A helical surface studded with acidic side chains poses a two-part problem: a binder has to cover the hydrophobic residues between the charges without stranding a carboxylate away from water or a polar partner. The site here, on a RelE/ParE family toxin from a type II toxin-antitoxin system of Hyphomicrobiales, mixes glutamates and an aspartate with leucines, an isoleucine and a lysine.

The target sequence: MRLRLTEAADRDIERILEDTLEFFGPNQLKAYSALIEQALGRVGTDPRGLVTSEREDIGPGVRSLRLADVARRRGAASHSLYFLPRADDADAVTVVLRVLHDRMEPRQRVALAILDRAPNAPPDEGDEPLDAQGASPGLR

The starting binder, a nanobody (VHH): QVQLVESGGGLVQAGGSLRLSCAASGSISNLIQMGWYRQAPGKQRELVAAITGSGVILYADSVKGRFTLSRDNAKNTVYLQMNSLKPEDTAVYYCNVLSDGDYWGQGTQVTVSS

Modelled complex:
Amino acid sequence: MRLRLTEAADRDIERILEDTLEFFGPNQLKAYSALIEQALGRVGTDPRGLVTSEREDIGPGVRSLRLADVARRRGAASHSLYFLPRADDADAVTVVLRVLHDRMEPRQRVALAILDRAPNAPPDEGDEPLDAQGASPGLR
Amino acid sequence: QVQLVESGGGLVQAGGSLRLSCAASGSISNLIQMGWYRQAPGKQRELVAAITGSGVILYADSVKGRFTLSRDNAKNTVYLQMNSLKPEDTAVYYCNVLSDGDYWGQGTQVTVSS
């Protein structure tokens, strides 16, 4: 997979999946994990494909992909990937900056993740509080 | 087809440690999630820990800080390091791989005595 997650994106996915498990159980966790992995595969393989959108309003070169468009089922998901697409060379990777609920304002959150593009670093501190980010796992 | 071989279960005193391993044989295409579930007698099967295809790790709240999931991608193997074991951790532990199918191991018994 020609893809890398920022620390922020890793934490976003972790929180989304933790909330999915807590509120909807392990079968929905498996379903939503599958959707997220499919979407990540899509942006790693075809980052400029028809289901992705330019988001120059957020920052130069930023693109997004709605999980609902990958699911091809209305109401199936309520999150979007925000990413920097890979170049076409053999060593380039797509960088996923954030995975945010569709009700969240993305500009500041994604901009901060652009500045902090470290790979999956182990967290040593406590988890983020459950607030606006993690309230809704998609299928409601 | 994916076949799963679990090892590392057994009897241990409370406060002790065990390490479970699960080796997946065969071809894993499009890994979604891999990890461990457990089921105690008379209880529902519950997730213990899982790692996604993209490397995100999840833990059940009851095991956070005590259990550590790790993966050896070269060997298609996941490990569960279980520290500070409690009698409440007594269960059959099942390896699970979700990919092009949903594959389960046969289970390994973990028994924690007081």

Residues are numbered sequentially along each chain, not by an antibody scheme. Every structure is modeled, and every verdict on binding is a prediction from that model's interface score, not a measurement. Each variant is built on the best design so far, the incumbent, and its substitutions carry forward only if it takes the incumbent's place.

## Variant 1: Position 58

The first substitution is valine in place of Leu58, a CDR2 residue that rests against the target's Glu14, Leu17 and Leu29. The variant ranks worse. Valine touches target Leu17 and Glu18 but no longer reaches Leu29, so the shorter side chain probably covers less of the hydrophobic patch here.

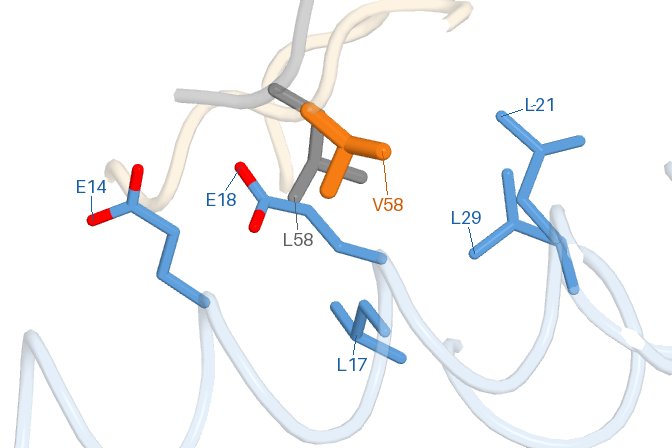
Valine in place of Leu58 near target Glu14, Leu17, Glu18 and Leu29, with the old side chain gray, the new one orange and the target's residues blue. Here and below, any dashes link polar atoms that lie close in one sampled model; a bond that most other predictions lack is treated as absent in the text.

## Variant 2: Position 102

In CDR3, glutamine goes in place of Asp102, which forms a salt bridge with target Lys30. This design is predicted to bind far worse, and the model cannot place it with confidence. Removing the only acidic partner this lysine has in the starting design is a plausible cause.

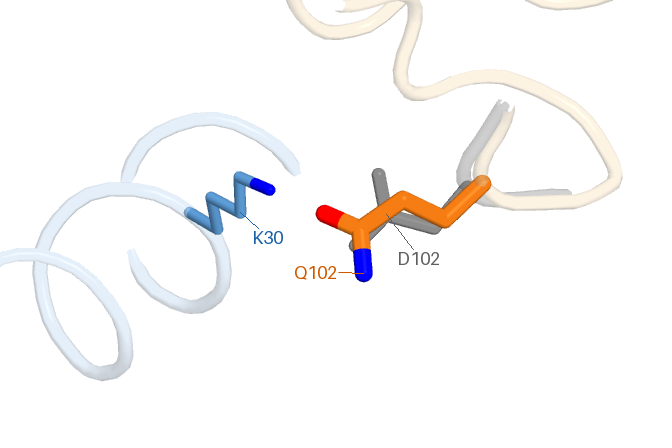
Glutamine in place of Asp102 beside target Lys30, with the variant overlaid on the earlier pose.

## Variant 3: Positions 52, 53 and 102

Next come isoleucine in place of Thr52 and serine in place of both Gly53 and Asp102. Thr52 hydrogen-bonds to target Glu37, Gly53 grazes that residue, and Asp102 pairs with target Lys30. The trio badly underperforms in silico. No reliable binding geometry emerges, perhaps because two polar anchors go at once.

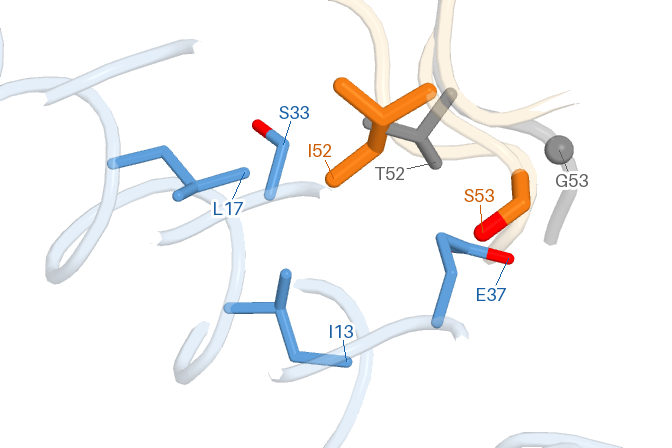
Isoleucine in place of Thr52 and serine in place of Gly53, overlaid on the earlier pose near target Ile13, Leu17, Ser33 and Glu37.

## Variant 4: Position 98

Here the binder has aspartate in place of Leu98, a CDR3 residue lying against target Lys30. The substitution is predicted to be harmful. Aspartate still touches the lysine but forms no salt bridge, which suggests that this position is better placed to meet the lysine's hydrocarbon stem than its charged tip.

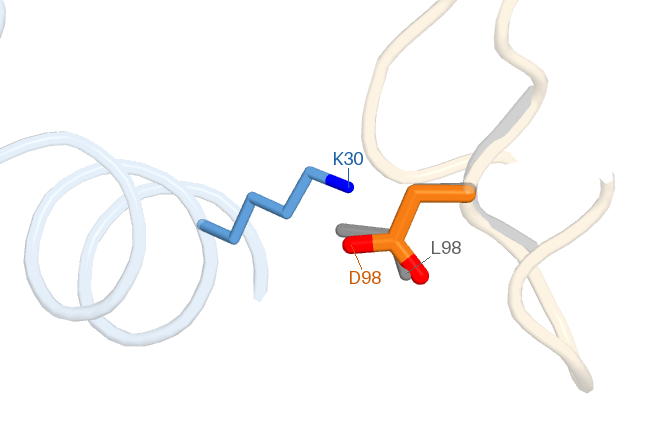
Aspartate in place of Leu98 beside target Lys30.

## Variant 5: Positions 53, 57 and 96

This variant puts tyrosine in place of Gly53, asparagine in place of Ile57 and aspartate in place of Asn96. The first two only brush target Glu37 and Glu14, respectively, while Asn96 in CDR3 hydrogen-bonds to target Lys30. It ranks better and becomes the incumbent.

Asp96 turns the hydrogen bond into a salt bridge, while Tyr53 and Asn57 stay peripheral. A second acid on the lysine is the likeliest explanation, though the three substitutions are not tested separately.

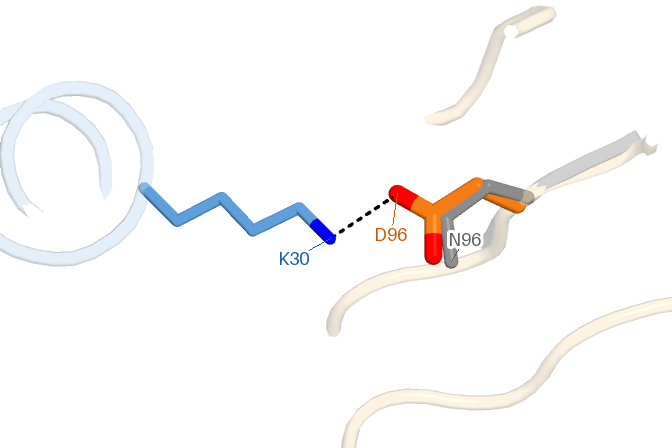
Aspartate in place of Asn96 beside target Lys30.

## Variant 6: Positions 32, 54 and 56

The substitutions are tyrosine in place of Ile32, phenylalanine in place of Ser54 and alanine in place of Val56. Ile32 in CDR1 covers target Ser33 and Ala34. In CDR2, Ser54 makes backbone and side-chain hydrogen bonds to target Glu37, and Val56 sits on target Ile13 and Glu14.

The result is far inferior by the score, with no dependable pose. Added bulk, a missing hydroxyl or reduced packing could each contribute.

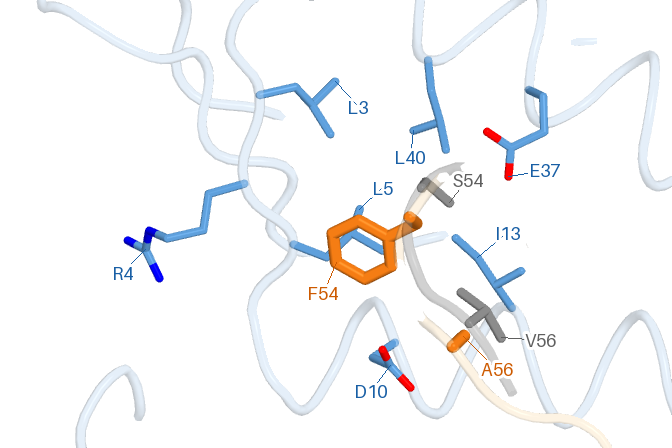
Phenylalanine in place of Ser54 and alanine in place of Val56, overlaid on the earlier pose near target Leu5, Asp10, Ile13, Glu37 and Leu40.

## Variant 7: Positions 31, 53 and 58

Phenylalanine goes in place of Leu31, glycine in place of Tyr53 and alanine in place of Leu58. Leu31 in CDR1 has no consistent contact, Tyr53 skims target Glu37, and Leu58 covers target Glu14, Leu17 and Leu29. The design is predicted to bind far worse.

The binder shifts, and Ala58 scarcely reaches target Leu17 and Glu18. Lost packing at 58 is the main suspect, since the other two positions remain marginal.

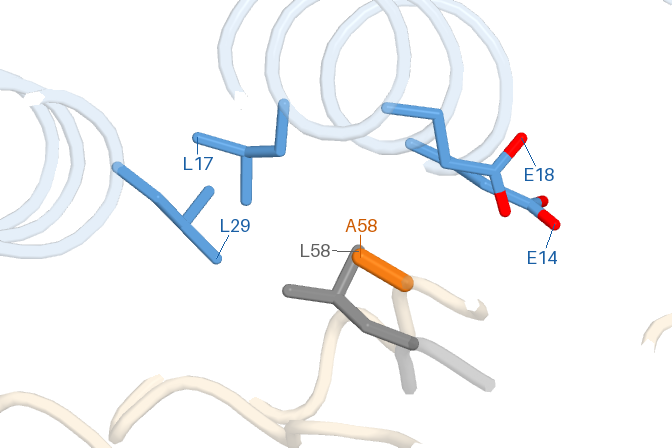
Alanine in place of Leu58 near target Glu14, Leu17, Glu18 and Leu29.

## Variant 8: Position 98

Now tyrosine goes in place of Leu98, which leans on target Lys30. The variant outperforms the incumbent in silico and replaces it. Tyr98 keeps the lysine contact as the pose adjusts. An aromatic ring may offer the lysine a broader surface, although the contacts alone do not settle the reason.

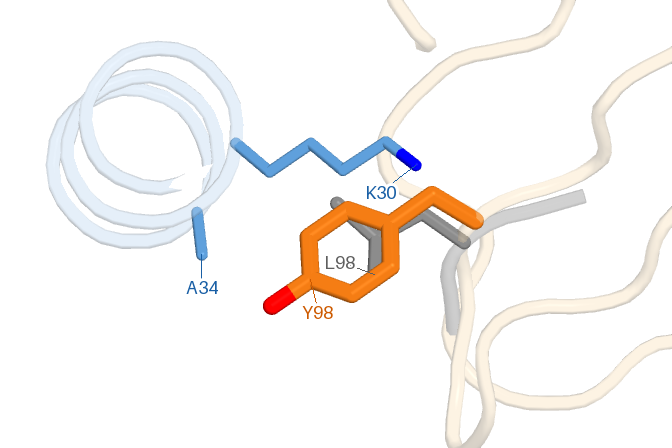
Tyrosine in place of Leu98 near target Lys30 and Ala34.

## Variant 9: Positions 54, 56 and 57

CDR2 receives glutamine in place of Ser54, isoleucine in place of Val56 and glutamine in place of Asn57. The serine hydrogen-bonds to target Glu37, the valine contacts target Ile13 and Glu14, and the asparagine grazes Glu14. Together the substitutions rank far worse.

Ile56 and Gln57 keep the old contacts, but Gln54 leaves Glu37 for target Leu40. Binder Thr52 also loses its bond to Glu37, and framework Lys64 loses its salt bridge to target Glu18. The longer side chain at 54 may unsettle this polar network.

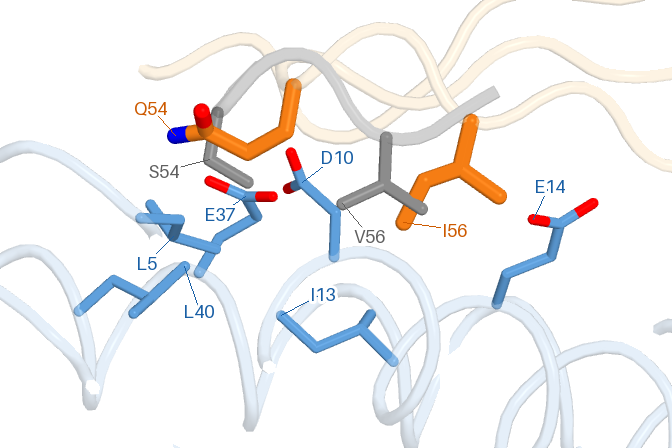
Isoleucine in place of Val56 and glutamine in place of Ser54 near target Ile13, Glu14, Glu37 and Leu40.

## Variant 10: Position 56

The only substitution is leucine in place of Val56, which sits against target Ile13 and Glu14. It is predicted to be very harmful, and the binder finds no convincing placement. Leucine is just one carbon larger but branches farther from the backbone, so shape seems to matter here beyond simple hydrophobicity.

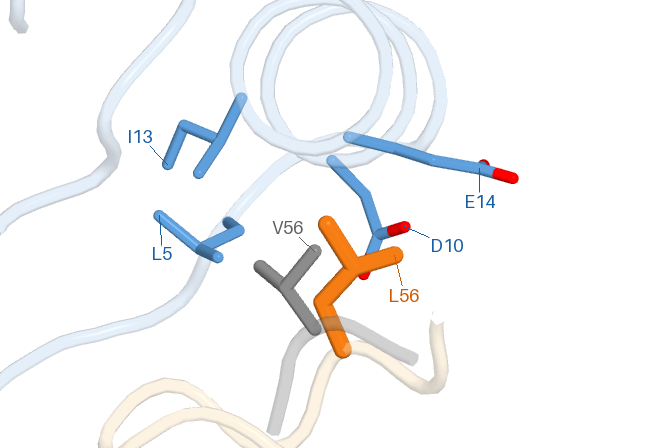
Leucine in place of Val56, overlaid on the earlier pose near target Leu5, Asp10, Ile13 and Glu14.

## Variant 11: Positions 54, 56 and 96

This design has phenylalanine in place of Ser54, threonine in place of Val56 and asparagine in place of Asp96. On the target, Ser54 bonds to Glu37, Val56 touches Ile13 and Glu14, and Asp96 pairs with Lys30. The variant is far inferior by the score.

In a shifted pose, Phe54 spreads over target Ile13, Leu17, Ser33, Ile36, Glu37 and Leu40. Yet binder positions 33, 52 and 54 lose their hydrogen bonds, Thr56 retains only Glu14, and Asn96 drops back to a hydrogen bond. Extra packing apparently does not repay those losses.

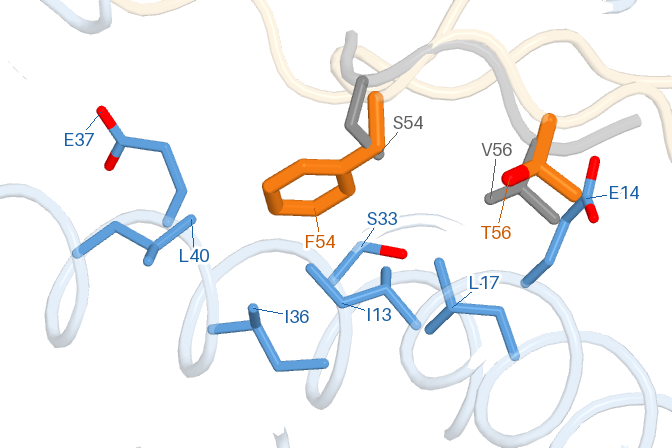
Phenylalanine in place of Ser54 and threonine in place of Val56 near target Ile13, Glu14, Leu17 and Glu37, with the old binder overlaid on the new pose.

## Variant 12: Positions 54, 55 and 59

Threonine goes in place of Ser54, serine in place of Gly55 and phenylalanine in place of Tyr59. Ser54 holds target Glu37, while Gly55 and Tyr59 lightly touch target Asp10 and Glu18, respectively. The combination ranks far worse and yields no trustworthy pose. Threonine keeps a hydroxyl, so crowding or reduced loop flexibility may be responsible.

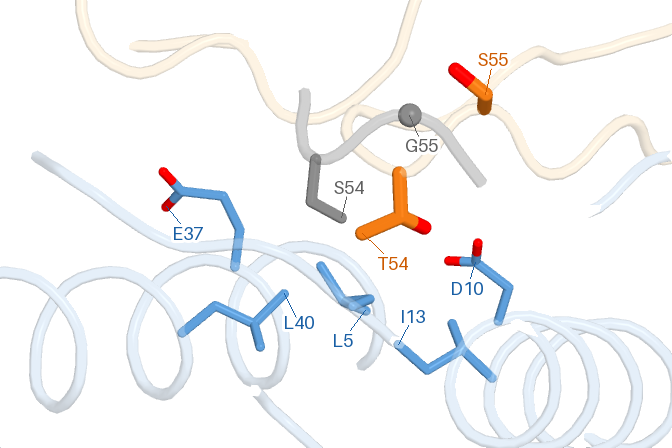
Threonine in place of Ser54 and serine in place of Gly55 near target Asp10, Ile13, Glu37 and Leu40.

## Variant 13: Positions 53, 58 and 59

Here CDR2 has glycine in place of Tyr53, phenylalanine in place of Leu58 and lysine in place of Tyr59. In the incumbent, Tyr53 rests on target Glu37, Leu58 covers target Glu14, Leu17 and Leu29, and Tyr59 brushes target Glu18. Predicted to bind better, the variant takes over as incumbent.

Phe58 lies across target Leu17, Glu18 and Leu29, and Lys59 makes a backbone hydrogen bond to Glu18. Either could drive the gain, which comes even though Gly53 hardly touches Glu37 and binder Asp61 approaches the like-charged target Glu22.

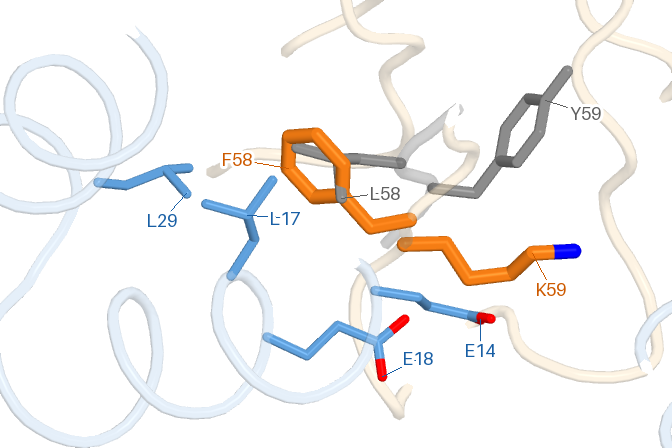
Phenylalanine in place of Leu58 and lysine in place of Tyr59 near target Glu14, Leu17, Glu18 and Leu29.

## Variant 14: Positions 32, 54 and 98

The next set is leucine in place of Ile32, asparagine in place of Ser54 and threonine in place of Tyr98. On the target, Ile32 meets Ser33 and Ala34, Ser54 bonds to Glu37, and Tyr98 flanks Lys30. The design underperforms heavily in silico. Its placement is too uncertain to show which of the three disturbed contacts matters most.

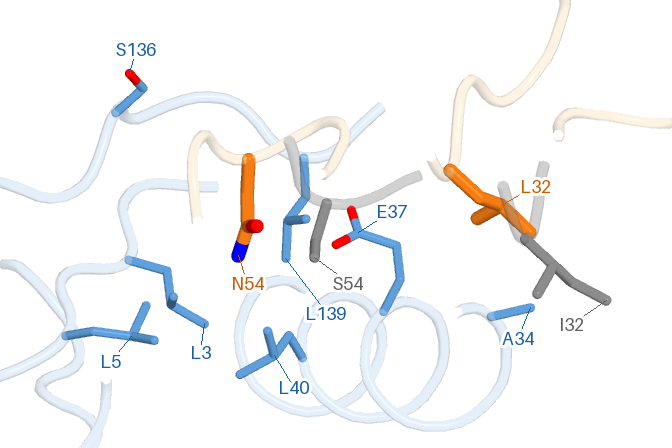
Asparagine in place of Ser54 and leucine in place of Ile32, with target residues including Ala34, Glu37 and Leu40.

## Variant 15: Position 31

Histidine goes in place of Leu31, which in this incumbent just grazes target Glu37. The variant ranks worse. His31 makes no stable contact, and elsewhere binder Lys59 loses its backbone bond to target Glu18. The effect may be indirect, as the local contacts do not explain it.

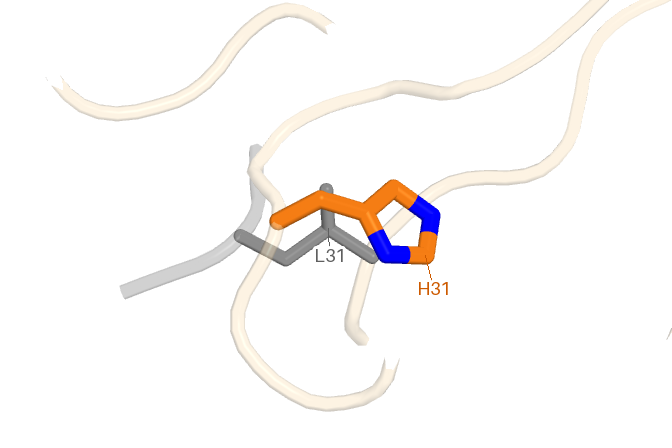
Histidine in place of Leu31, with no target residue close enough to draw.

## Variant 16: Position 56

Leucine in place of Val56 returns on the newer incumbent, where the valine touches target Asp10, Ile13 and Glu14. Again the design is predicted to bind far worse, and again its pose is unresolved. The same result in two backgrounds strengthens the inference that leucine's shape fits poorly here.

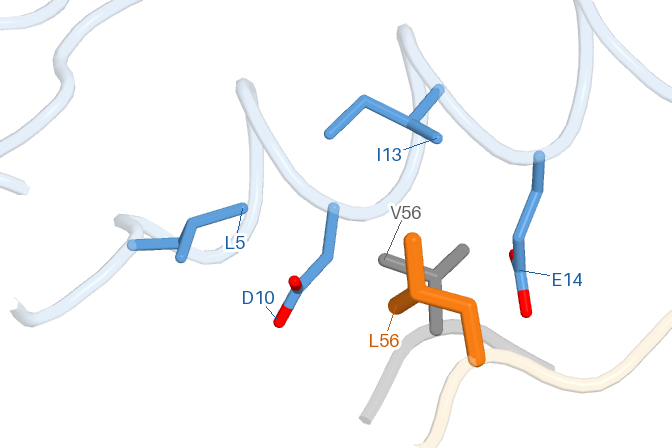
Leucine in place of Val56, superimposed on the earlier pose beside target Leu5, Asp10, Ile13 and Glu14.

## Variant 17: Positions 54, 57 and 98

This variant carries valine in place of Ser54, isoleucine in place of Asn57 and serine in place of Tyr98. Ser54 hydrogen-bonds to target Glu37, Asn57 skims target Glu14, and Tyr98 lies along target Lys30. By the score, it is far inferior.

Val54 contacts target Met1, Glu37 and Leu40 and keeps the backbone bond to Glu37, while binder Gly53 adds another. Ile57 stays peripheral. The hydroxyl bond from 54 is gone, however, and Ser98 hardly reaches the lysine, so both losses may contribute.

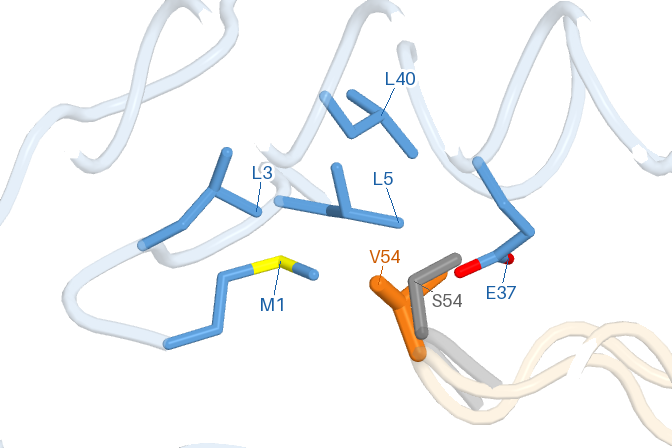
Valine in place of Ser54 near target Met1, Leu3, Leu5, Glu37 and Leu40.

## Variant 18: Positions 58, 59 and 102

Valine goes in place of Phe58, arginine in place of Lys59 and glutamine in place of Asp102. Phe58 covers target Leu17, Glu18 and Leu29, Lys59 has a backbone bond to Glu18, and Asp102 pairs with target Lys30. The variant ranks about the same, so the incumbent stays.

Val58 reaches the same residues, and Arg59 adds salt bridges to target Glu14 and Glu18. Gln102 hydrogen-bonds to Lys30, while binder Asp96 loses its salt bridge. Valine at 58 and glutamine at 102 each rank worse alone in the starting design, so arginine may be compensating, though the background also differs.

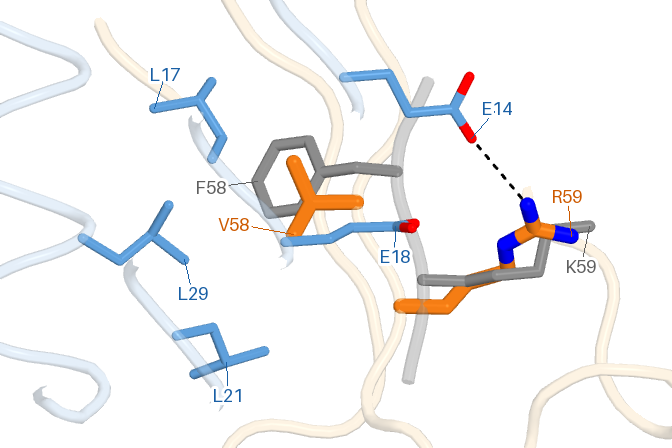
Valine in place of Phe58 and arginine in place of Lys59 near target Glu14, Leu17, Glu18 and Leu29.

## What the predictions favor

The best design overall is variant 13, which ranks far better than the start and has a confidently modeled interface. It differs from the starting nanobody by Asn57, Phe58, Lys59, Asp96 and Tyr98.

Its sequence: QVQLVESGGGLVQAGGSLRLSCAASGSISNLIQMGWYRQAPGKQRELVAAITGSGVNFKADSVKGRFTLSRDNAKNTVYLQMNSLKPEDTAVYYCDVYSDGDYWGQGTQVTVSS

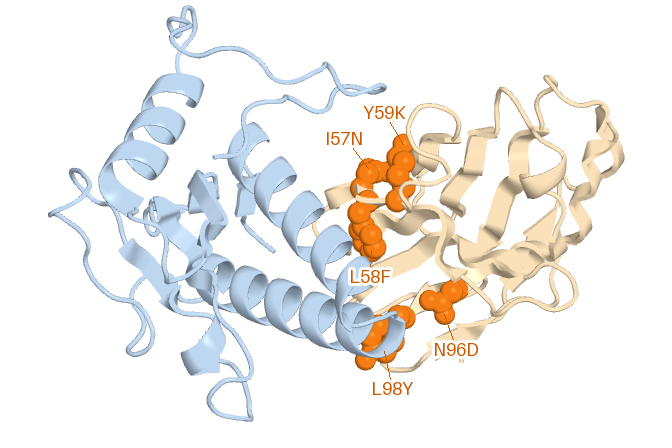
The final complex, with the target pale blue, the binder pale orange and the side chains that differ from the start shown as orange spheres.

Around target Lys30, the predictions favor aspartates at binder positions 96 and 102, with tyrosine alongside at 98. That tyrosine is the only gain isolated by a single substitution. Placement of charge matters, since an aspartate at 98 ranks worse.

At target Glu37, they favor the small hydroxyl side chains of binder Thr52 and Ser54. Every variant that replaces Ser54 ranks far worse, although each carries other substitutions too. Nearby, binder Ile32 and Gln33 supply packing and a hydrogen bond at target Ser33.

On the hydrophobic patch, the preferred design sets a compact valine at binder position 56 against target Ile13 and a large nonpolar side chain at 58 across target Leu17 and Leu29. Basic residues at binder positions 59 and 64 appear to suit the acidic edge around target Glu18.

The predictions argue against leucine at binder position 56, against trading the hydrogen bonds at 54 for bulk, and against shrinking 58 or neutralizing 102 without compensating contacts elsewhere.